# Antibody mutations against a Nitrosopumilus output domain-containing protein

How should an antibody cover a surface where hydrophobic side chains lie among acidic residues and exposed backbone? Burying the hydrophobic parts is generally favourable, but polar groups that lose their water need new partners. A largely helical site on the target, an archaeal Nitrosopumilus output domain-containing protein, posed this problem for an antibody Fv.

Target sequence: MVENKGIPSSQELVAIAIEDALNEMGDPTLEIVSNRLFQEYRCSLLDCADHPDYLANVLKEIFGYAHIAIVEKIRNNLGEFAYEEPVEEFVRVLSK

Starting Fv: VH: QVQLVQSGAEVKKPGASVKVSCKAFGYTFTDSFIHWVRQAPGQGLEWVGWILPKSGKTNYAQKFQGRVTMTRDTSISTAYMELSRLRSDDTAVYYCARYDLGDMAYDIWGQGTMVTVSS VL: DIQMTQSPSSVSASVGDRVTIACRASESIINLLNWYQQRPGKAPQLLIYAADHLHSGVPSRFSGSGSGTDFTLTINSLQPEDFATYYCQQGLMSSSTFGGGTKLEIK

Modelled complex:
């Protein structure tokens, strides 16, 4: 998991990026997505680094065409880390 | 038929309060947000805030903080907006509107409630 | 807050004309842009959501385009019922904001 207090893991970077994107959409959005993700896949936001397809499905189910905006916000929040493995693979799958 | 039906017009003096109701029909009231939007005569649309009926959680535009309270009664599928310390520039038509995450837009609007504030 | 700037503020046009209305956001809203029609004395009605998706029951002569900060509503072959005021709106829940409106009047 977290191995070093000063350097976040890829799971932590991804989870923060998702949380920030969903908080920009409005307060209850994070809770709604987190609950649906857990209900359907038994996954937390930390687990999403390893399961971008689960997140993609949940975002499409909840937001319809607006999911594109959320995916773009997540990519933007990852910034330069979107080009480094394993985060690059997460972004590639989420964007499909 | 999905619709939102609002309470009737109100005439108030400055300093008073007004409470507008918005009753939902034809859909599950707790599944969607209710937003409040107002429109002064001859002017554009101005967001006041929202309530999530499921939890009662609210979010108000900064301009209305401290003067607006949004509530709901889920047993009768009704949302309420109360605006206090009224002044003449609060004269407007107040709309409630359904907001659903699936389109992130106001897909159903109430008919509007005219609130007139005059001496 | 994201400011929405709408232009023009009014347009005079004839039945059968094609009209375009512009909306600009002060920062990128990606595709979270909605269009509403308001006839005199009536509540607004949703026309388009997510920049370019027609709401159910809206005639195909209405279309939306754009992404990021610049968006356009187009009405092809104006009908008498289309003379109304049109508003754009950014759809974020944290601070919903509307453009100033475009009044479409009969020439």
């Amino acid at each position: 998991m977290v191995e070093n207090k000063g350097i976040p893991s890829s799971q932590e970077l991804v989870a923060i990026a998702i949380e920030d994107a969903l908080n920009e959409m409005g307060d209850p959005t994070l809770e709604i997505v987190s609950n649906r993700l857990f209900q359907e896949y038994r996954c937390s936001l930390l687990d999403c680094a390893d399961h971008p397809d689960y997140l993609a499905n949940v975002l499409k189910e909840i937001f319809g065409y607006a999911h594109i905006a959320i995916v773009e916000k997540i990519r933007n929040n990852l910034g330069e880390f979107a080009y480094e493995e394993p985060v690059e693979e997460f972004v590639r799958v989420l964007s499909k | 038929q999905v619709q939102l039906v609002q309470s009737g017009a109100e005439v108030k003096k400055p300093g008073a309060s007004v409470k507008v109701s918005c009753k939902a029909f034809g859909y599950t009231f707790t599944d969607s947000f209710i937003h409040w939007v107002r429109q002064a005569p001859g002017q554009g649309l101005e967001w006041v805030g929202w309530i999530l009926p499921k939890s009662g959680k609210t979010n108000y535009a900064q301009k209305f903080q401290g003067r607006v309270t949004m509530t709901r009664d889920t047993s009768i599928s009704t949302a309420y907006m109360e605006l206090s310390r009224l002044r003449s520039d609060d004269t407007a038509v107040y709309y409630c509107a359904r907001y659903d995450l699936g389109d992130m837009a106001y897909d159903i609007w109430g008919q509007g409630t005219m609130v007139t504030v005059s001496s | 807050d994201i400011q929405m700037t709408q232009s023009p503020s009014s347009v005079s046009a004839s039945v059968g004309d094609r009209v375009t209305i512009a909306c600009r956001a002060s920062e990128s809203i990606i595709n979270l842009l909605n269009w509403y029609q308001q006839r005199p004395g009536k509540a607004p009605q949703l026309l388009i959501y997510a920049a370019d998706h027609l709401h159910s029951g809206v005639p195909s002569r209405f279309s939306g385009s754009g992404s990021g900060t610049d968006f356009t509503l187009t009405i092809n072959s104006l009908q008498p019922e289309d003379f109304a005021t049109y508003y754009c709106q950014q759809g974020l829940m944290s601070s919903s904001t509307f453009g100033g409106g475009t009044k479409l009047e009969i020439k």

Structures and binding changes alike came from a model's prediction of each variant's interface, not from measurement. The prefixes H: and L: mark the antibody's heavy and light chains, and unprefixed residues belong to the target. Numbering is sequential along each chain and follows no antibody scheme.

In the starting model, the heavy chain covered P28, I62 and F63 and formed a salt bridge with D27. The light chain lay across M25, G26 and the helix running from Y65 to E72. Each round was compared with the baseline, the best design up to that point.

Round 1. The CDR-L2 mutation L:H53->F scored far below the baseline. Histidine had rested against Y65, whereas the phenylalanine variant could not be placed reliably on the target. Phenylalanine keeps a flat ring but lacks histidine's nitrogens, so polarity or size may have mattered, although there were no trustworthy new contacts to show this.

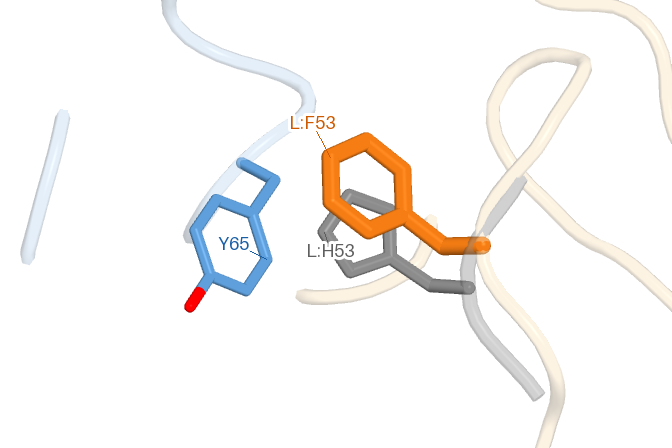
L:H53->F beside Y65, with the old side chain in gray, the new one in orange and the target in blue. Throughout, dashed lines are the polar contacts of just the one model drawn; a bond that most other predictions lack is treated as absent in the text.

Round 2. With H:L101->W in CDR-H3, computed binding went down sharply. Leucine had fitted against the hydrophobic pair I62 and F63, and with tryptophan the model found no convincing arrangement of the complex. Both side chains are hydrophobic, so the bulk of the rigid double ring was a plausible cause.

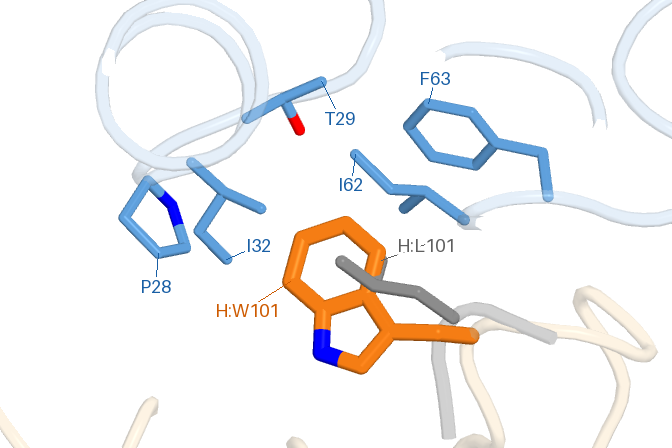
H:L101->W among target residues P28, T29, I32, I62 and F63.

Round 3. L:H53->Y gave a poorer predicted binder. The histidine contact with Y65 gave way to an uncertain binding geometry. The penalty was smaller than with phenylalanine, perhaps because the hydroxyl restored some polarity, but tyrosine still did not stand in for histidine.

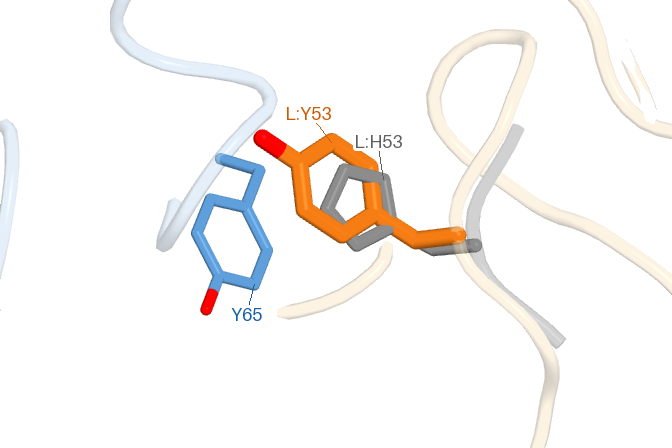
L:H53->Y next to target Y65.

Round 4. Together, L:I30->L, L:L92->G and L:S94->N underperformed badly in silico. In the baseline, L:I30 of CDR-L1 had touched A69 and E72, while in CDR-L3, L:L92 had covered M25 and L:S94 had grazed E24 and M25. The variant's placement was too doubtful to interpret. Glycine removes a hydrophobic side chain and loosens a loop, which made it a suspect, but its effect was not isolated.

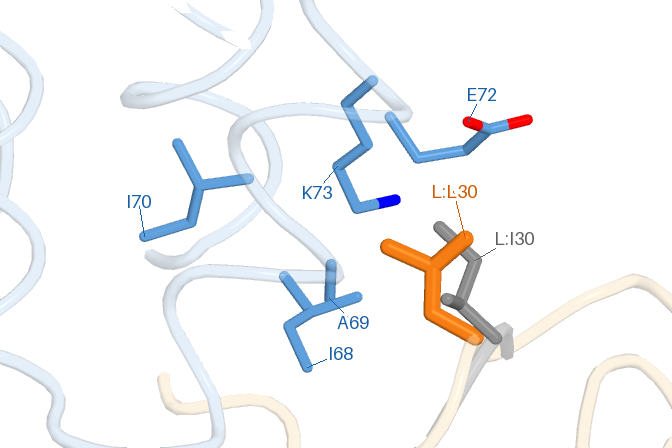
L:I30->L near target I68, A69 and E72, with the variant laid onto the earlier design's pose.

Round 5. After L:H53->W, the modelled interaction got much weaker. No dependable complex emerged to show what replaced the contact with Y65. All three larger aromatics had now fallen below histidine, suggesting that an aromatic ring alone was not enough and that a small, polar one suited this position.

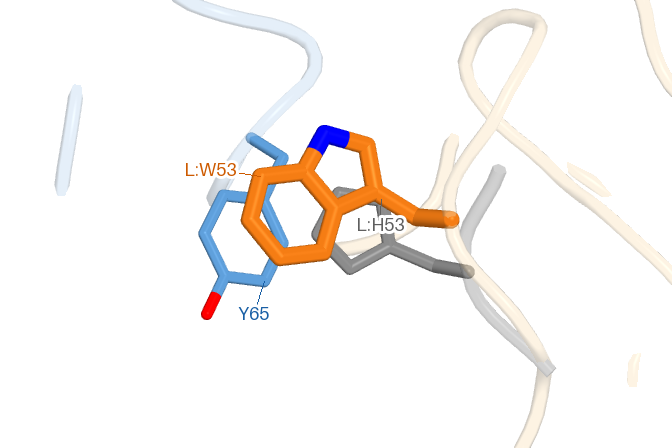
L:H53->W alongside target Y65.

Round 6. On its own, L:S94->N scored far above the baseline and was carried forward. Where serine had only brushed E24 and M25, asparagine settled against G26, although neighbouring L:M93 lost its backbone hydrogen bond with M25. Glycine leaves the target's backbone accessible, which may suit a longer polar side chain. The same mutation had been part of round 4, so its companions there had evidently masked a useful change.

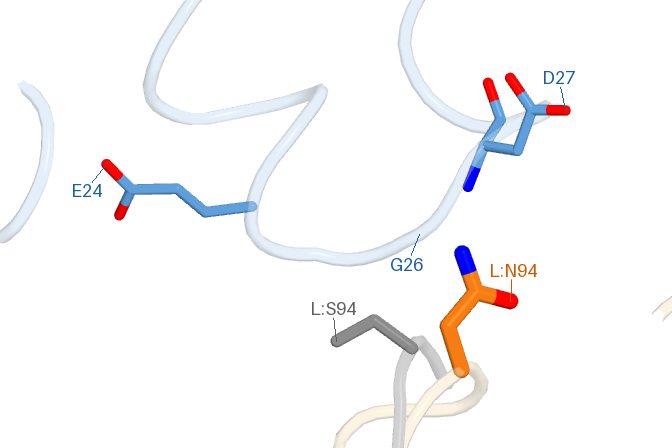
L:S94->N with target E24, G26 and D27.

Round 7. H:G102->D in CDR-H3 made a much poorer predicted binder. Aspartate preserved glycine's backbone-to-backbone hydrogen bond with I62, but across the interface L:M93 lost contact with G26 and P28. A carboxylate may have been costly beside the hydrophobic I62 and F63, or any side chain may have strained the loop. The local contact did not explain the drop.

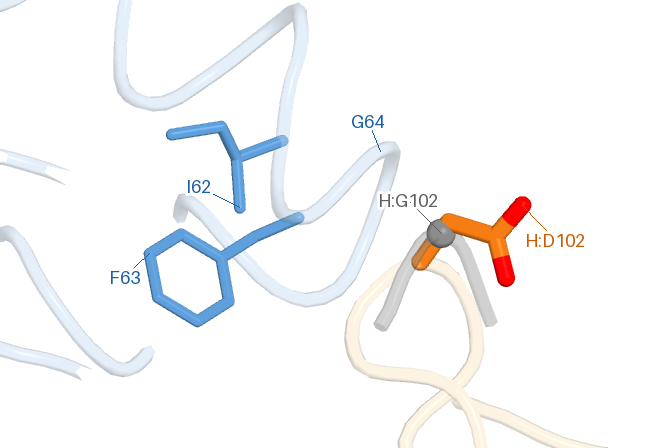
H:G102->D beside target I62, F63 and G64.

Round 8. The combination of H:G102->N, L:H53->F and L:N94->Y sent computed binding steeply down. These positions had engaged the I62 backbone, Y65 and G26, respectively, and the model could not dock the variant with any certainty. Because L:H53->F had already been damaging alone, the result said little about the other two mutations.

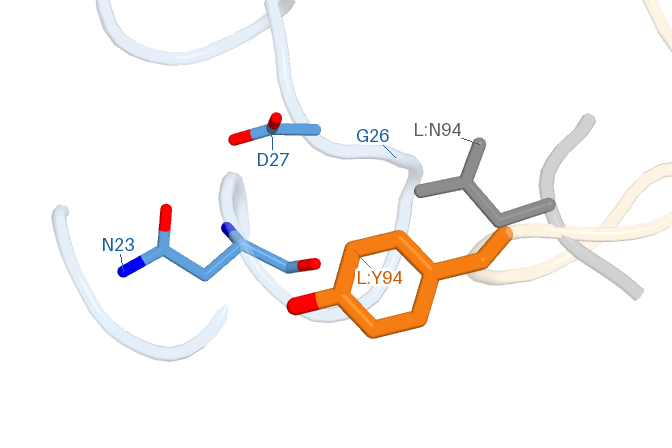
L:N94->Y near target N23, G26 and D27, with the variant superimposed on the earlier design's pose.

Round 9. A variant carrying H:L101->Y, L:N31->I and L:H53->I underperformed the baseline in silico. Tyrosine kept leucine's contacts with T29, I32, I62 and F63 and added a hydrogen bond to T29. Both isoleucines touched Y65, but the hydrogen bond from L:N31 to its backbone was gone. L:A50 also met Y65, while L:Y49 left it and L:L32 left A66. The light-chain losses may have outweighed the gains, though no single mutation could be blamed.

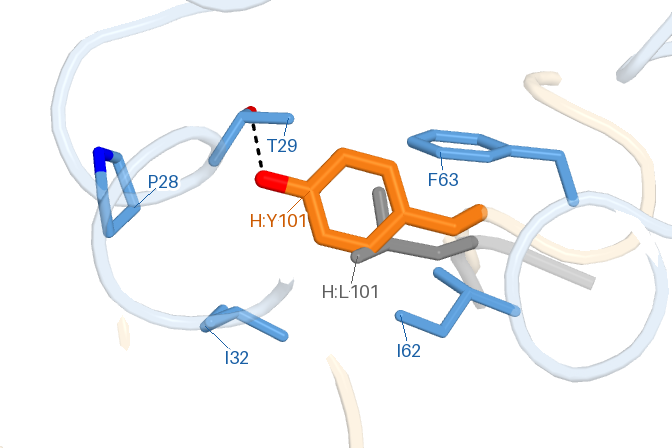
H:L101->Y with target T29, I32, I62 and F63.

Round 10. H:L52->Y in CDR-H2 produced a better predicted binder, which became the baseline. Leucine had by now been only marginally in contact with P28, whereas tyrosine lay against both P28 and I32. Aromatic rings pair well with proline, and the longer reach probably helped. Elsewhere, H:W50 gained contact with G26, L:A50 with Y65 and L:L92 with K73, while L:M93 withdrew from P28 and L:N94 from G26.

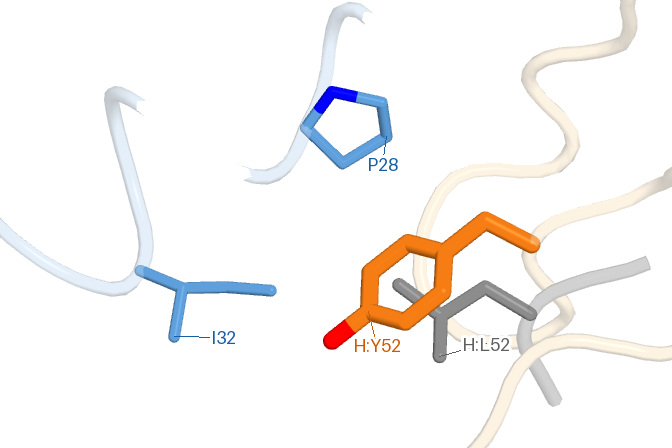
H:L52->Y next to target P28 and I32.

Round 11. With H:D100->L, H:D103->M and L:I30->V, the modelled interaction got stronger, and all three were kept. Neither CDR-H3 position held a steady target contact afterwards, and beforehand only H:D103 had skimmed F63. Valine retained isoleucine's contacts with I68, A69 and E72, while L:N31 gained I68 and L:L92 lost K73. These shifts did not clearly explain the improvement. Removing two negative charges near an acidic target may have helped, but the credit belonged to the group.

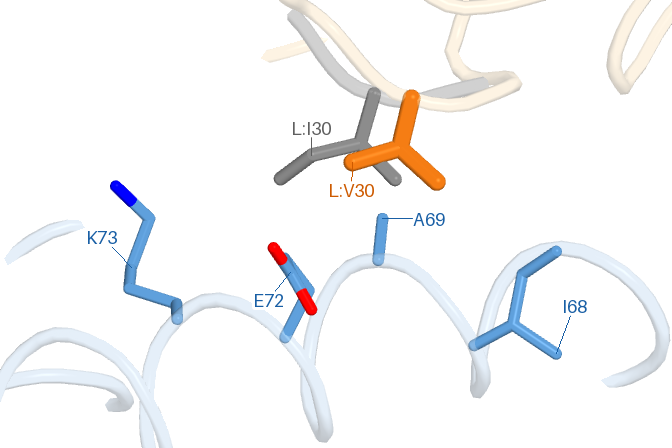
L:I30->V among target I68, A69, E72 and K73.

Round 12. H:F33->M in CDR-H1 scored below the baseline. Phenylalanine had pressed against P28, but methionine found no lasting partner. H:K57 also lost P28, H:W50 lost G26 and L:A50 lost Y65, although H:M104 picked up M25. A flexible chain seemed a poor substitute for a flat ring against proline.

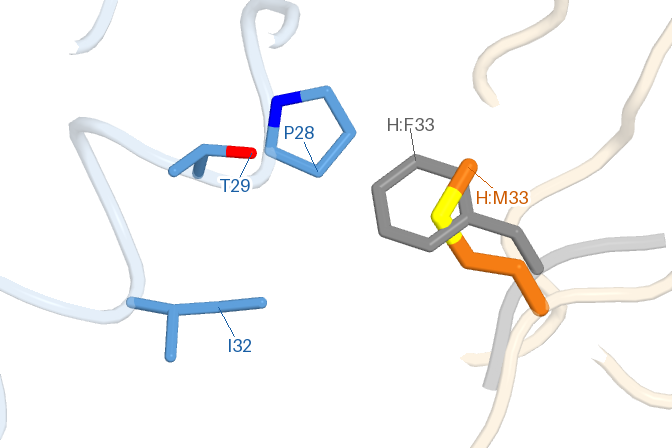
H:F33->M near target P28, T29 and I32.

Round 13. H:M104->D in CDR-H3 drove computed binding far down. Methionine had spanned F63 and A66, while the shorter aspartate reached only A66. L:N94 regained G26 but lost the hydrogen bond that it made to the E24 backbone in the baseline. The contacts of H:W50 with G26 and L:N31 with I68 also disappeared. The likely cost was stripping water from a charge on a hydrophobic patch that offered nothing in return.

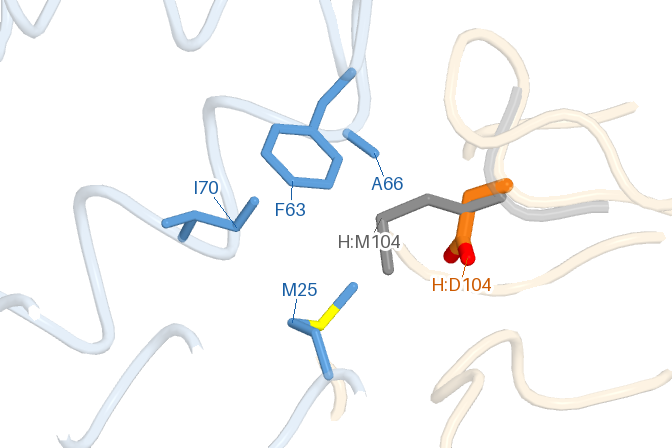
H:M104->D with target M25, F63, A66 and I70.

Round 14. H:F33->I weakened the modelled interaction. Like methionine, isoleucine failed to keep phenylalanine's hold on P28. L:M93 moved onto that proline, but H:K57 came away from it and L:A50 from Y65. Two aliphatic replacements had now behaved alike, which pointed to the ring's shape mattering beyond its hydrophobicity.

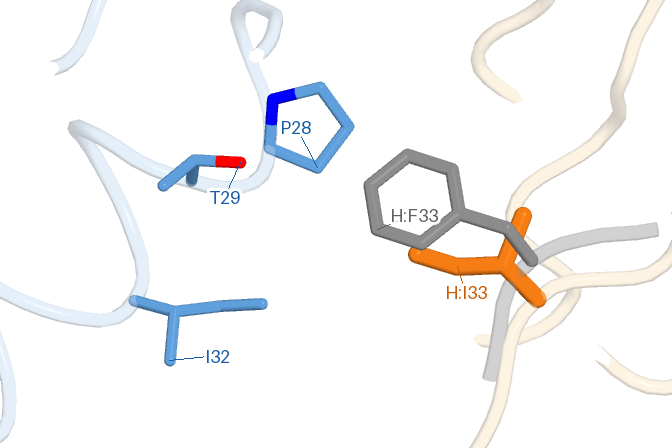
H:F33->I beside target P28, T29 and I32.

Round 15. H:K57->H in CDR-H2 scored about level with the baseline, so lysine stayed. Histidine kept the contact with P28 and gave up the salt bridge to D27. Ion pairs at a protein surface compete with water and often contribute little overall, which may be why this one appeared dispensable.

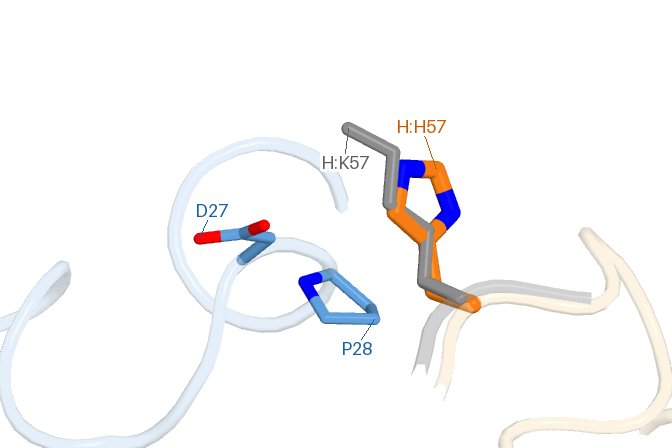
H:K57->H alongside target D27 and P28.

Round 16. L:N94->L yielded a poorer predicted binder. Asparagine's hydrogen bond to the E24 backbone was replaced by a main-chain bond with M25 and contact with G26. Around it, H:W50 shifted from G26 to D27, H:M104 gained M25 and L:L92 gained K73, while H:K57 lost P28 and L:V30 lost I68. Leucine is close to asparagine in shape, so the polar amide seemed the better match for this stretch of backbone.

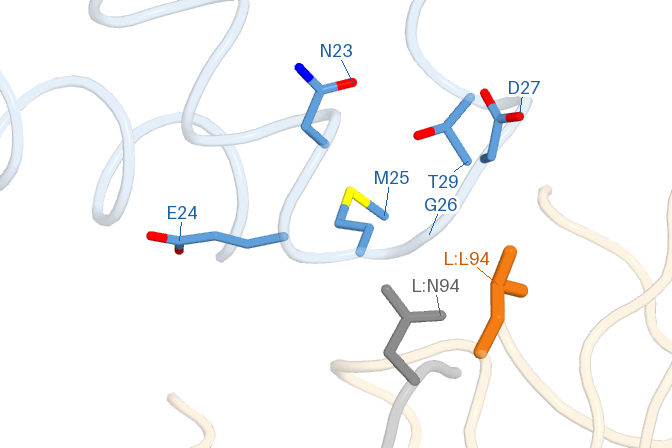
L:N94->L with target E24, M25, G26 and D27.

Round 17. Combining H:Y52->S, L:L92->K and L:N94->P gave a variant that underperformed heavily in silico. Serine hardly reached P28 and no longer met I32, and H:W50 and H:K57 lost P28 too. Lysine traded leucine's contact with M25 for a position near the similarly charged K73, although H:M104 gained M25. Proline, which cannot donate a hydrogen bond, merely grazed E24. Each change had a plausible cost, but their shares could not be separated.

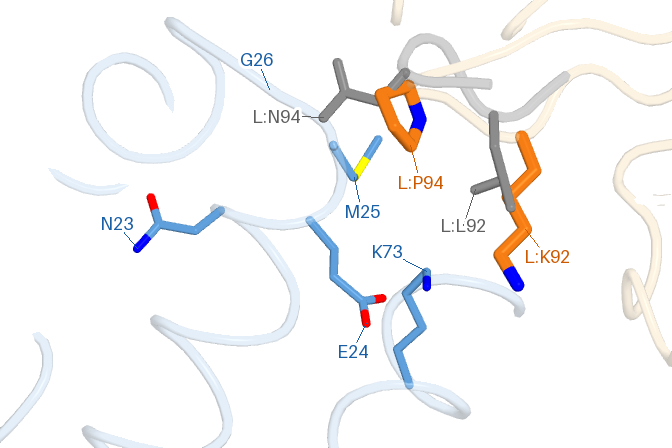
L:N94->P and L:L92->K near target E24, M25, G26 and K73.

The best design overall was the baseline set in round 11, a far better predicted binder than the start, with a confidently modelled interface. It carried H:L52->Y, H:D100->L, H:D103->M, L:I30->V and L:S94->N.

Final Fv: VH: QVQLVQSGAEVKKPGASVKVSCKAFGYTFTDSFIHWVRQAPGQGLEWVGWIYPKSGKTNYAQKFQGRVTMTRDTSISTAYMELSRLRSDDTAVYYCARYLLGMMAYDIWGQGTMVTVSS VL: DIQMTQSPSSVSASVGDRVTIACRASESIVNLLNWYQQRPGKAPQLLIYAADHLHSGVPSRFSGSGSGTDFTLTINSLQPEDFATYYCQQGLMNSSTFGGGTKLEIK

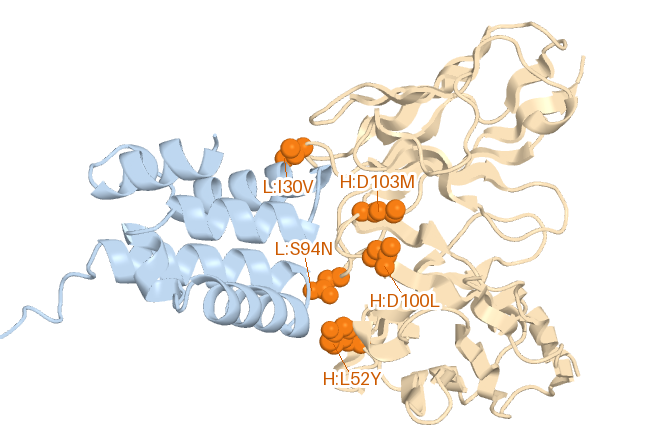
The whole final complex, with the target in pale blue, the antibody in pale orange and the side chains that differ from the start as orange spheres.

On the heavy chain, the predictions favoured aromatic rings around P28, supplied by H:F33, H:W50 and H:Y52, while the salt bridge from H:K57 seemed optional. The patch formed by I62, F63 and A66 was best served by aliphatic side chains at H:L101 and H:M104, with glycine at H:G102 bonding to the I62 backbone. Uncharged residues at H:L100 and H:M103, along with L:V30, were supported only as a set.

On the light chain, the predictions favoured asparagine at L:N94 beside the backbone of E24 to G26, and histidine at L:H53 against Y65. The best model also had L:N31 bonded to the Y65 backbone, L:L32 on A66 and A69, and L:L92 and L:M93 over M25, though none of these was varied alone.

The changes to avoid, by these predictions, were aspartate in place of H:G102 or H:M104, tryptophan in place of H:L101, larger aromatics in place of L:H53, and loss of the H:F33 ring or the L:N94 amide. A positive charge near K73 was also suspect. Overall, the models preferred well-fitted hydrophobic groups on the target's hydrophobic side chains and compact polar groups along its exposed backbone.